# Reading a minibinder's interface with a tRNA methyltransferase

The target is tRNA (cytidine(34)-2'-O)-methyltransferase, an enzyme that methylates a ribose in the tRNA anticodon. The binder is a helical protein of 92 residues.

Target sequence: MLNIVLYEPEIPPNTGNIIRLCANTGFRLHIIEPMGFAWDDKRLRRAGLDYHEFTAVTRHHDYRAFLEAENPQRLFALTTKGTPAHSAVSYQDGDYLMFGPETRGLPASILDALPAEQKIRIPMVPDSRSMNLSNAVSVVVYEAWRQLGYPGAVLRD

Starting binder: SEELERELEELLEETSEDLIRLFKRNPVPGYERIIEWLRRAARGELTKEELKRRIRRYIREKAPDASDDVVDYAVQLGEFFMDDVEEARRRH

Predicted structure:
Amino acid sequence: MLNIVLYEPEIPPNTGNIIRLCANTGFRLHIIEPMGFAWDDKRLRRAGLDYHEFTAVTRHHDYRAFLEAENPQRLFALTTKGTPAHSAVSYQDGDYLMFGPETRGLPASILDALPAEQKIRIPMVPDSRSMNLSNAVSVVVYEAWRQLGYPGAVLRD
Amino acid sequence: SEELERELEELLEETSEDLIRLFKRNPVPGYERIIEWLRRAARGELTKEELKRRIRRYIREKAPDASDDVVDYAVQLGEFFMDDVEEARRRH
């Protein structure tokens, strides 16, 4: 199955939406710490999360720990500086799709270490405001899921 | 009552900590003004909608490069704070 990776997420409602999205689609979710917020029962409820959904998330101490634990064979970074559209990628089972923190994007040190064809973007009309993180993840999840034929989904005729 | 005032102060501290954490990573000059508005709203001097409007306007004015996510979350913290204040007042 495909993997979503959040690098140091900062905004709890976005993270909560993405956790639920991954639970709904069967995608695995990874968070690279630190998170820019604390998670306690009150804050989980504010994010609209079932505690069970939150405990299913894989957490990594830092980017190096993520690489060591997961050893991703294909790691794509979502960045406004990417050249291929997200839809131009032919996704494969086991791919990792990484998103940066809401306000700073992914660090240059991470982006510079990736091949150009693995730095991808979501097309937008000119002069548009930046896309909300949870919306961006949803767009990419459903494109990748569609390409694989919606494995695990209940589809209606 | 004295018990209500203690609870409102605790709610203010909790929300202030969340705002400080947010603005530490996403600077908004003079954000102490937002904390003062929370305090005024807890005293009934601002409605929930007036509080939300002030928070949004302030961040857009003082940190125009702040993402919509930062603005929306700060406004949401104000809303959650007021929901908690209203519940505390109903219990007392």
């Amino acid at each position: 199955m495909l993997n979503i990776v959040l690098y140091e997420p900062e905004i709890p409602p976005n993270t909560g939406n993405i956790i639920r999205l991954c639970a709904n689609t069967g995608f695995r979710l990874h968070i690279i710490e630190p998170m820019g917020f604390a998670w306690d029962d009150k804050r989980l409820r504010r994010a609209g999360l079932d505690y069970h959904e939150f405990t299913a998330v894989t957490r990594h101490h830092d980017y190096r720990a993520f690489l060591e634990a997961e050893n991703p064979q294909r790691l794509f970074a979502l960045t406004t500086k990417g050249t291929p559209a997200h839809s131009a990628v032919s996704y494969q089972d086991g791919d990792y799709l990484m998103f940066g923190p809401e306000t700073r994007g992914l660090p240059a040190s991470i982006l510079d270490a990736l091949p150009a064809e693995q730095k991808i973007r979501i097309p937008m009309v000119p002069d548009s405001r930046s896309m909300n993180l949870s919306n961006a993840v949803s767009v990419v999840v459903y494109e990748a899921w569609r390409q694989l034929g919606y494995p695990g989904a209940v589809l209606r005729d | 009552s004295e018990e209500l005032e203690r609870e409102l102060e605790e709610l203010l501290e909790e929300t202030s900590e969340d705002l400080i954490r947010l603005f530490k990573r996403n600077p908004v000059p003079g954000y102490e003004r937002i904390i003062e508005w929370l305090r005024r709203a807890a005293r009934g001097e601002l409605t929930k909608e007036e509080l939300k409007r002030r928070i949004r306007r302030y961040i857009r004015e003082k940190a125009p490069d702040a993402s919509d996510d930062v603005v929306d979350y700060a406004v949401q913290l104000g809303e959650f704070f007021m929901d908690d204040v209203e519940e505390a007042r109903r219990r007392h």

The site combines target helix residues (P12 to N14, K42, R43, R46 and L133) with loops around E10, F37, T103 and S130. All structures and outcomes here are computed, not measured, with each effect coming from a comparison of predicted interfaces. Each mutant is built on and judged against the reference, the best design so far, which is initially the starting binder.

## Helix 1, helix 4 and an adjoining loop

Binder R21, in helix 1, lies against target G36 and F37, close to the like charge of target R43. What does R21N do?

Prediction: The mutation is computed to be neutral and is not kept. N21 has no stable contact, so relief from repulsion may offset the lost packing.

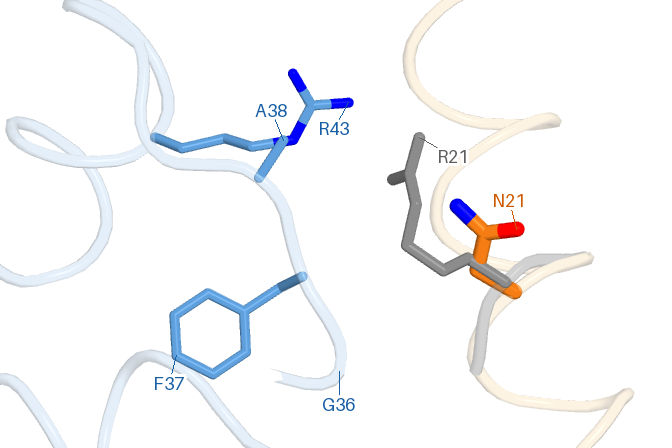
R21N beside target G36, F37, A38 and R43, with the old side chain in gray, the new one in orange and target residues in blue. Here and below, any dashes link polar atoms that lie close in one sampled model; the discussion ignores those that don't recur across predictions.

In helix 4, binder F80 rests on target R46. What comes of adding a hydroxyl with F80Y?

Prediction: The computed effect is negligible, and the reference stands. Y80 keeps the packing and hydrogen-bonds to the backbone of target R46, while binder R25 gains a salt bridge to target E8. These contacts do not explain the lack of benefit.

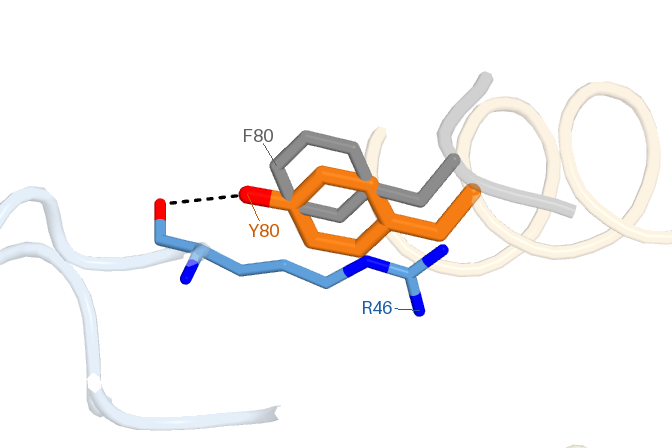
F80Y with target R46.

Binder E13, in helix 1, has no steady partner on the target. Does reversing its charge with E13R matter?

Prediction: The reversal is computed to be neutral and is set aside. R13 finds no partner either, which probably makes its charge unimportant to the interface.

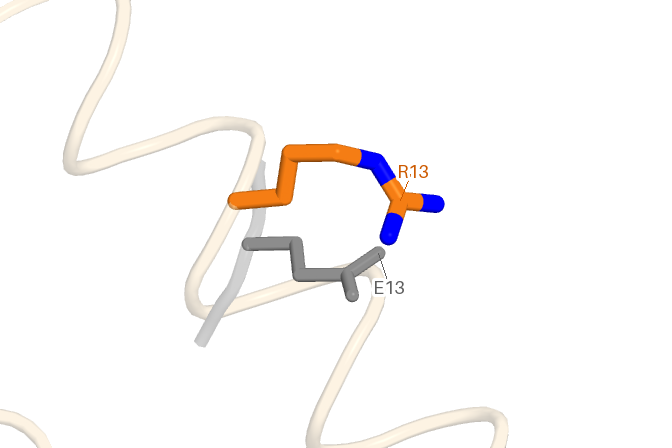
E13R, with no target residue near enough to draw.

Binder D18, also in helix 1, forms a salt bridge with target R43. How does D18W fare?

Prediction: This mutation is computed to be unfavorable, so D18 stays. The tryptophan lies against target P12, F37 and R43, but the salt bridge is gone, as is the one between binder D84 and target K42. The added packing apparently cannot replace charge pairing with this basic patch.

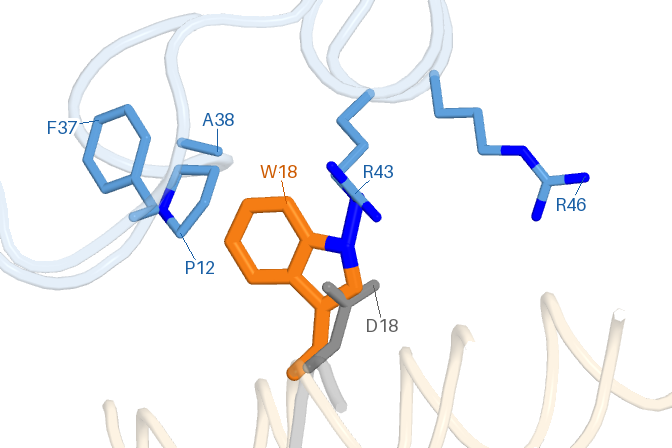
D18W among target P12, F37, A38, R43 and R46.

Binder S67, in the loop before helix 4, grazes target T103. What does the extra methyl group of S67T do?

Prediction: Essentially no change is computed, and the reference keeps serine. T67 only brushes target E102 and S130, perhaps too lightly to matter. Elsewhere, binder R25 pairs with target E8 and binder V70 settles against target T103.

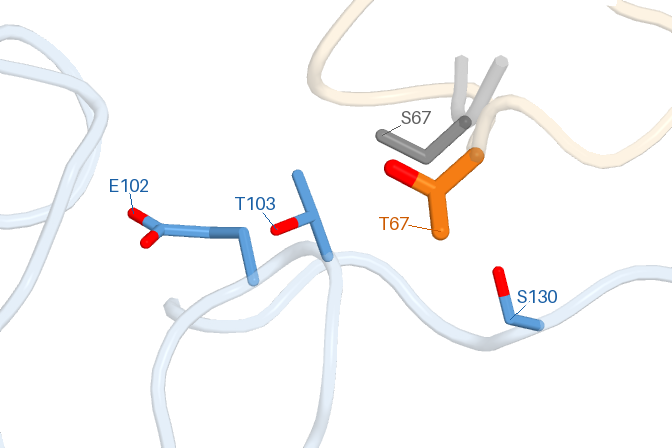
S67T near target E102, T103 and S130.

## Around target T103 and R104

Binder loop residue N26 leans on target T103 and hydrogen-bonds to it, while V70 in helix 4 lightly touches target I11 and T103. What happens with N26A/V70A?

Prediction: The pair is computed to be favorable, and this mutant becomes the reference. A26 still rests on target T103 without the hydrogen bond, A70 keeps the light contacts of V70, and binder D68 gains packing against target R129. Smaller side chains may let the binder seat better, though neither mutation can be credited alone.

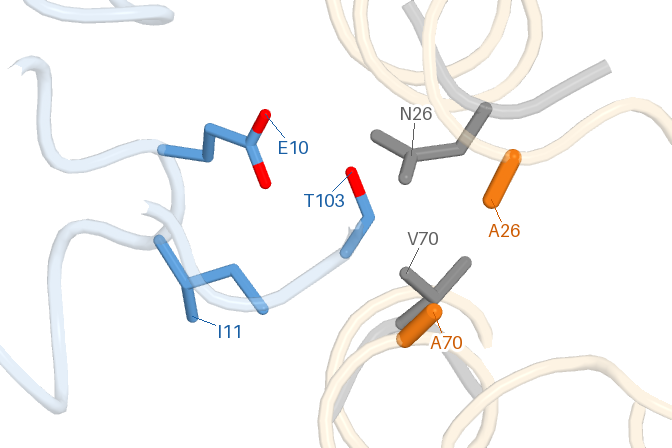
N26A/V70A with target E10, I11 and T103.

Binder K24, in helix 1, just reaches target R104. What is the effect of K24A?

Prediction: It is computed to be neutral, and K24 is retained. A24 has no lasting contact, and binder R25 gains a salt bridge to target E8. The lysine's glancing contact seems to contribute little.

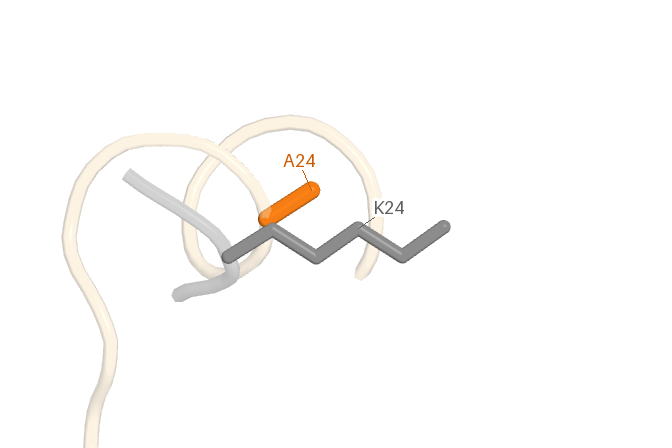
K24A, with no target residue within drawing range.

## Target K42, R46 and R129

Binder R60, in helix 3, sits near the like charge of target R129, and D84 in helix 4 forms salt bridges with target K42 and R46. How does R60Y/D84K compare?

Prediction: Together the mutations are computed to be neutral, and neither is kept. Y60 skims target R129, while K84 has no stable contact. Either the changes offset each other or the D84 salt bridges contribute little.

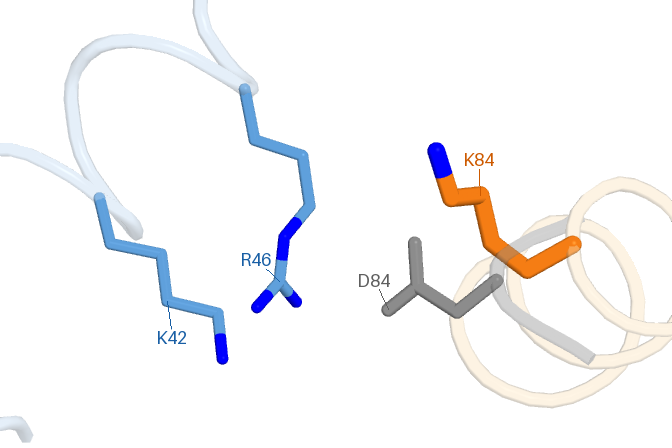
D84K with target K42 and R46.

Binder Q76, in helix 4, makes faint contact with target P13, and D84 pairs with target K42 and R46. What about Q76L/D84Y?

Prediction: This combination is computed to be strongly unfavorable and is dropped. L76 grazes target N14 and N132, and Y84 lies on target R46, which binder F80 no longer covers. Binder E10 and E14 gain salt bridges to target K42 and R46, respectively, and binder R21 meets target F37. This suggests that the binder shifts into a poorer fit, for which either mutation or both could be responsible.

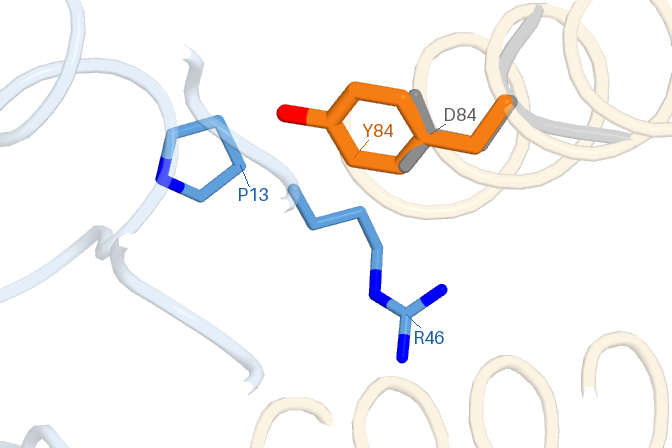
D84Y near target P13 and R46, with the old binder laid onto the new pose.

Binder R60 still faces the positive charge of target R129. What if R60G removes its side chain?

Prediction: The computed effect is neutral, leaving the reference as it is. G60 makes no steady contact, so the repulsion it removes is probably weak.

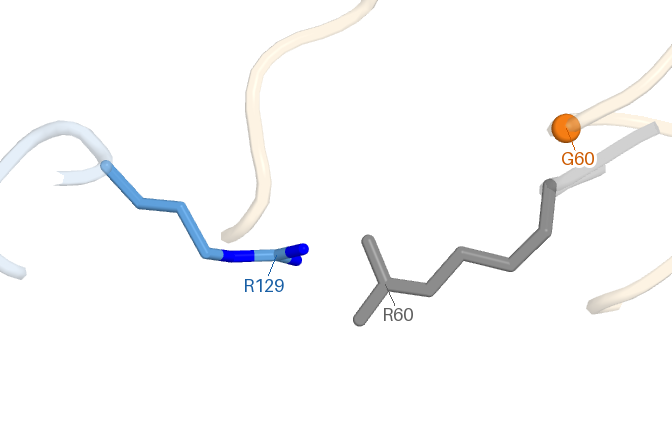
R60G with target R129.

Binder F80 lies against target R46 in the current reference too. What does F80Y do alongside N26A/V70A?

Prediction: Here it is computed to be favorable, and Y80 joins the reference. The ring stays on target R46. Binder R25 gains a salt bridge to target E8 and a backbone hydrogen bond to target R104, and binder D68 hydrogen-bonds to the backbone of target S130. Since F80Y is neutral in the starting binder, its benefit may depend on how the alanines seat the rest of the interface.

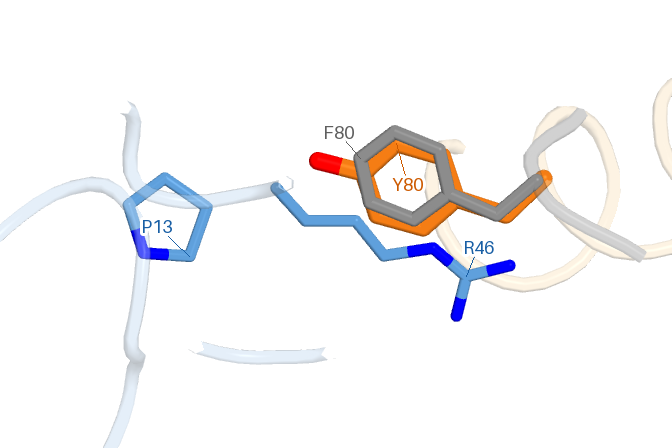
F80Y beside target P13 and R46.

## Charges facing the target's loops

Binder R25, in helix 1, forms salt bridges with target E8 and E10 and lies along target E10 and T103. It also makes a backbone hydrogen bond to target R104, despite their like charges. What follows from R25D?

Prediction: The reversal is computed to be unfavorable, and R25 remains. D25 touches target R104 and forms a salt bridge with it, but sits near the negative target E10. Binder A26 loses its packing on target T103, and binder K24 nears the positive target R104. New contacts from binder D18 to target R46 and binder L22 to target I11 do not compensate. The acidic target residues appear to decide which charge suits this position.

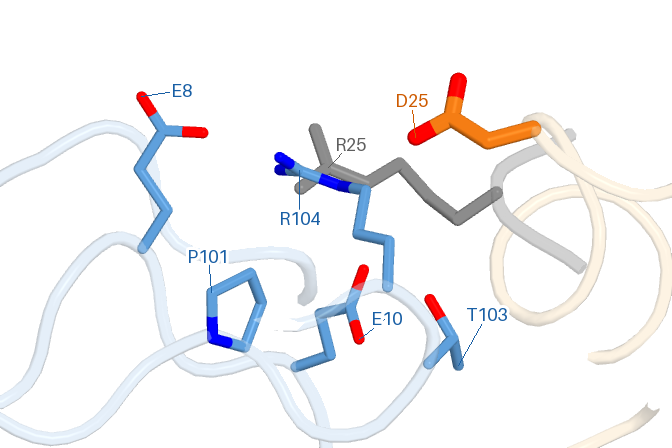
R25D among target E8, E10, P101, T103 and R104.

Binder R60 remains close to target R129. What does R60Y do on its own?

Prediction: It is computed to make no real difference and is not adopted. Y60 brushes target R129, and binder D68 loses its hydrogen bond to the backbone of target S130. Although the reference differs, this suggests that R60Y is not hiding a large cost of D84K in the earlier double mutant.

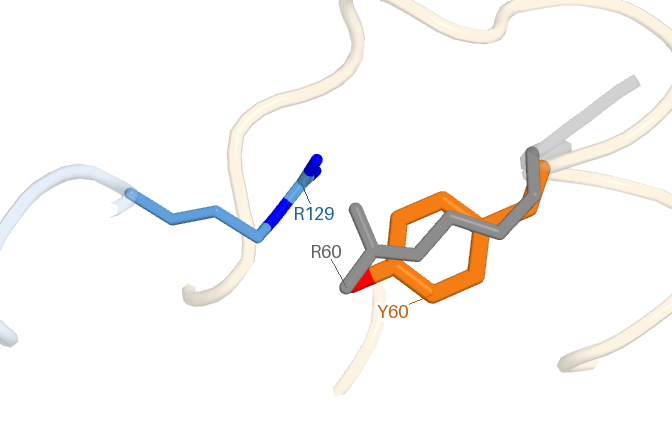
R60Y with target R129.

Binder D69, in helix 4, hydrogen-bonds to target N14, N132 and the backbone of L133. It presses against target N132 and the similarly charged E102. How does D69R fare?

Prediction: The computed effect is strongly unfavorable, and the mutant is discarded. The binder can no longer be placed reliably on the target. Arginine could in principle pair with target E102, but it is much longer than aspartate and cannot accept the same hydrogen bonds, which probably matters more.

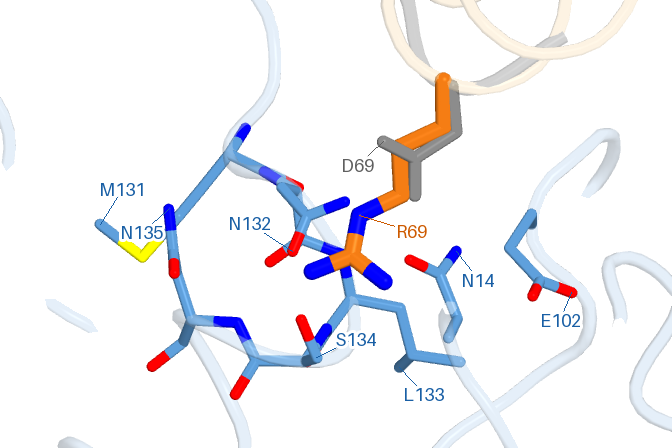
D69R laid onto the earlier design's pose, with target N14, E102 and M131 to N135.

Leucine is closer to aspartate in size and carries no charge. What does D69L do at the same spot, beside target N14, E102, N132 and L133?

Prediction: D69L is also computed to be strongly unfavorable, so D69 stays. Again no reliable binding geometry emerges. Both replacements remove the repulsion from target E102, which suggests that the aspartate's hydrogen bonds far outweigh it.

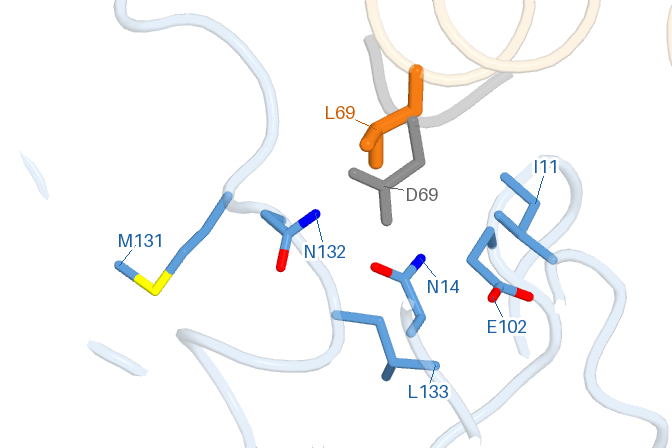
D69L with target I11, N14, E102, M131, N132 and L133.

## Helix 4 and the loop leading into it

Binder Q76 only skims target P13. What happens when Q76F offers that proline an aromatic ring?

Prediction: The mutation is computed to be unfavorable and is left behind. F76 does lie against target P13, but binder R25 loses its salt bridge to target E8 and its backbone hydrogen bond to target R104. Binder S67 also loses a hydrogen bond to the backbone of target E102. A hydrophobic residue here may disturb the binder's seating, which would fit Q76L/D84Y as well.

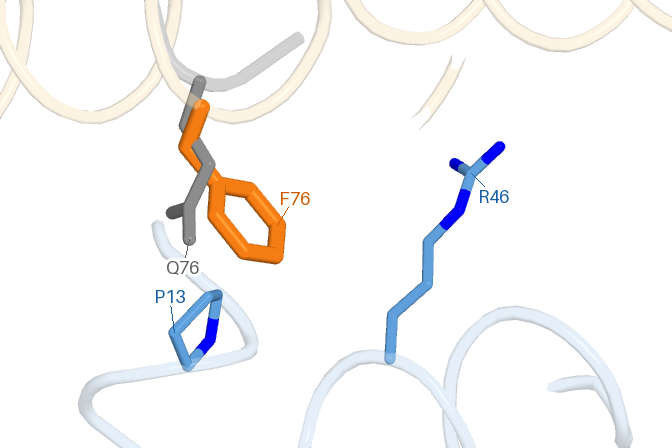
Q76F near target P13 and R46.

In the reference, binder S67 hydrogen-bonds to the backbone of target E102. What does S67T do in this setting?

Prediction: This time the mutation is computed to be favorable, and it is carried forward. T67 keeps that hydrogen bond and nestles against target T103 and S130, although binder D68 loses its bond to the S130 backbone. The loop may now be positioned so that the methyl group adds packing that it cannot supply in the starting binder.

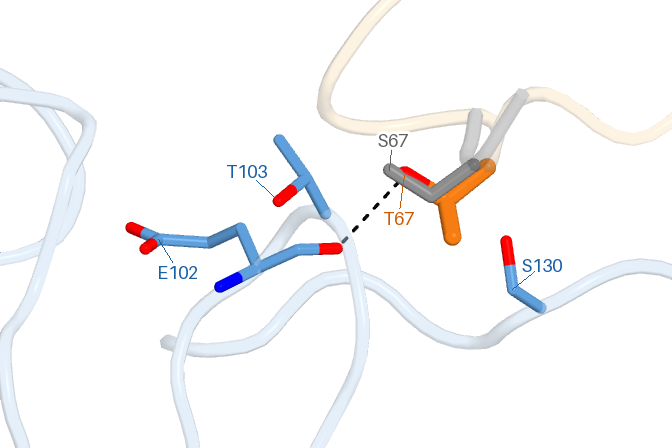
S67T beside target E102, T103 and S130.

Binder A70 is in slight contact with target I11 and T103. What does the larger side chain of A70I bring?

Prediction: A70I is computed to be strongly unfavorable, and alanine is retained. I70 presses on target T103, while binder T67 loses its packing there and binder D68 loses a hydrogen bond from its own backbone to target S130. The branched side chain probably wedges the neighboring binder loop away.

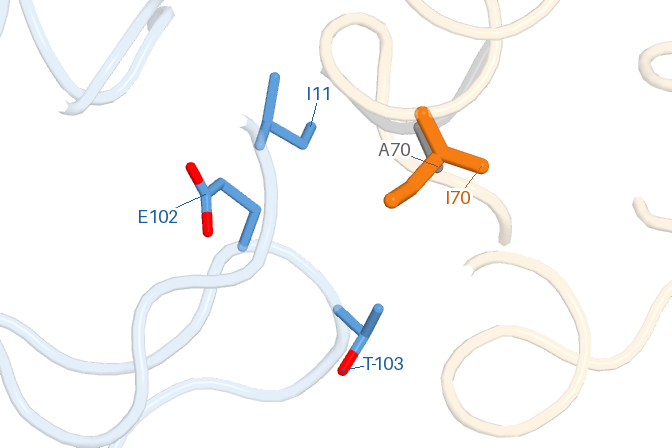
A70I with target I11, E102 and T103.

## The whole interface

The best design carries N26A/S67T/V70A/F80Y. Together these mutations are computed to be strongly favorable relative to the start, and the interface is predicted with confidence.

Final binder: SEELERELEELLEETSEDLIRLFKRAPVPGYERIIEWLRRAARGELTKEELKRRIRRYIREKAPDATDDAVDYAVQLGEYFMDDVEEARRRH

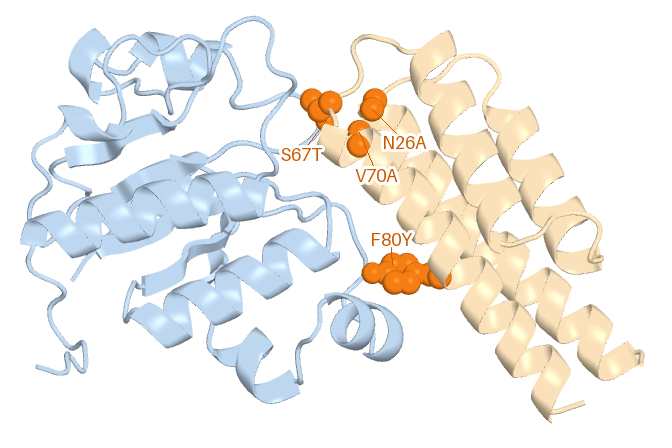
The final complex, with the target in pale blue, the binder in pale orange and side chains that differ from the start as orange spheres.

The predictions favor an aspartate at binder position 69, hydrogen-bonded to target N14, N132 and L133. They also favor arginine at 25, facing target E8 and E10, and aspartate at 18, facing target R43. Binder Y73 covers target I11, P12 and P13, and binder E14 pairs with target K42, though no mutant tests either.

Around target T103, the predictions prefer compact binder side chains: alanines at 26 and 70, tested together, and threonine at 67. Tyrosine at 80 suits target R46. T67 and Y80 help only once other mutations are present, so a neutral mutation can be worth revisiting. Binder positions 13, 21, 24 and 60 tolerate the replacements tried.

For predicted binding, the changes to avoid are replacing D69, reversing the charge at 25, placing a bulky residue at 70, and trading the polar residues at 18 or 76 for large hydrophobic ones.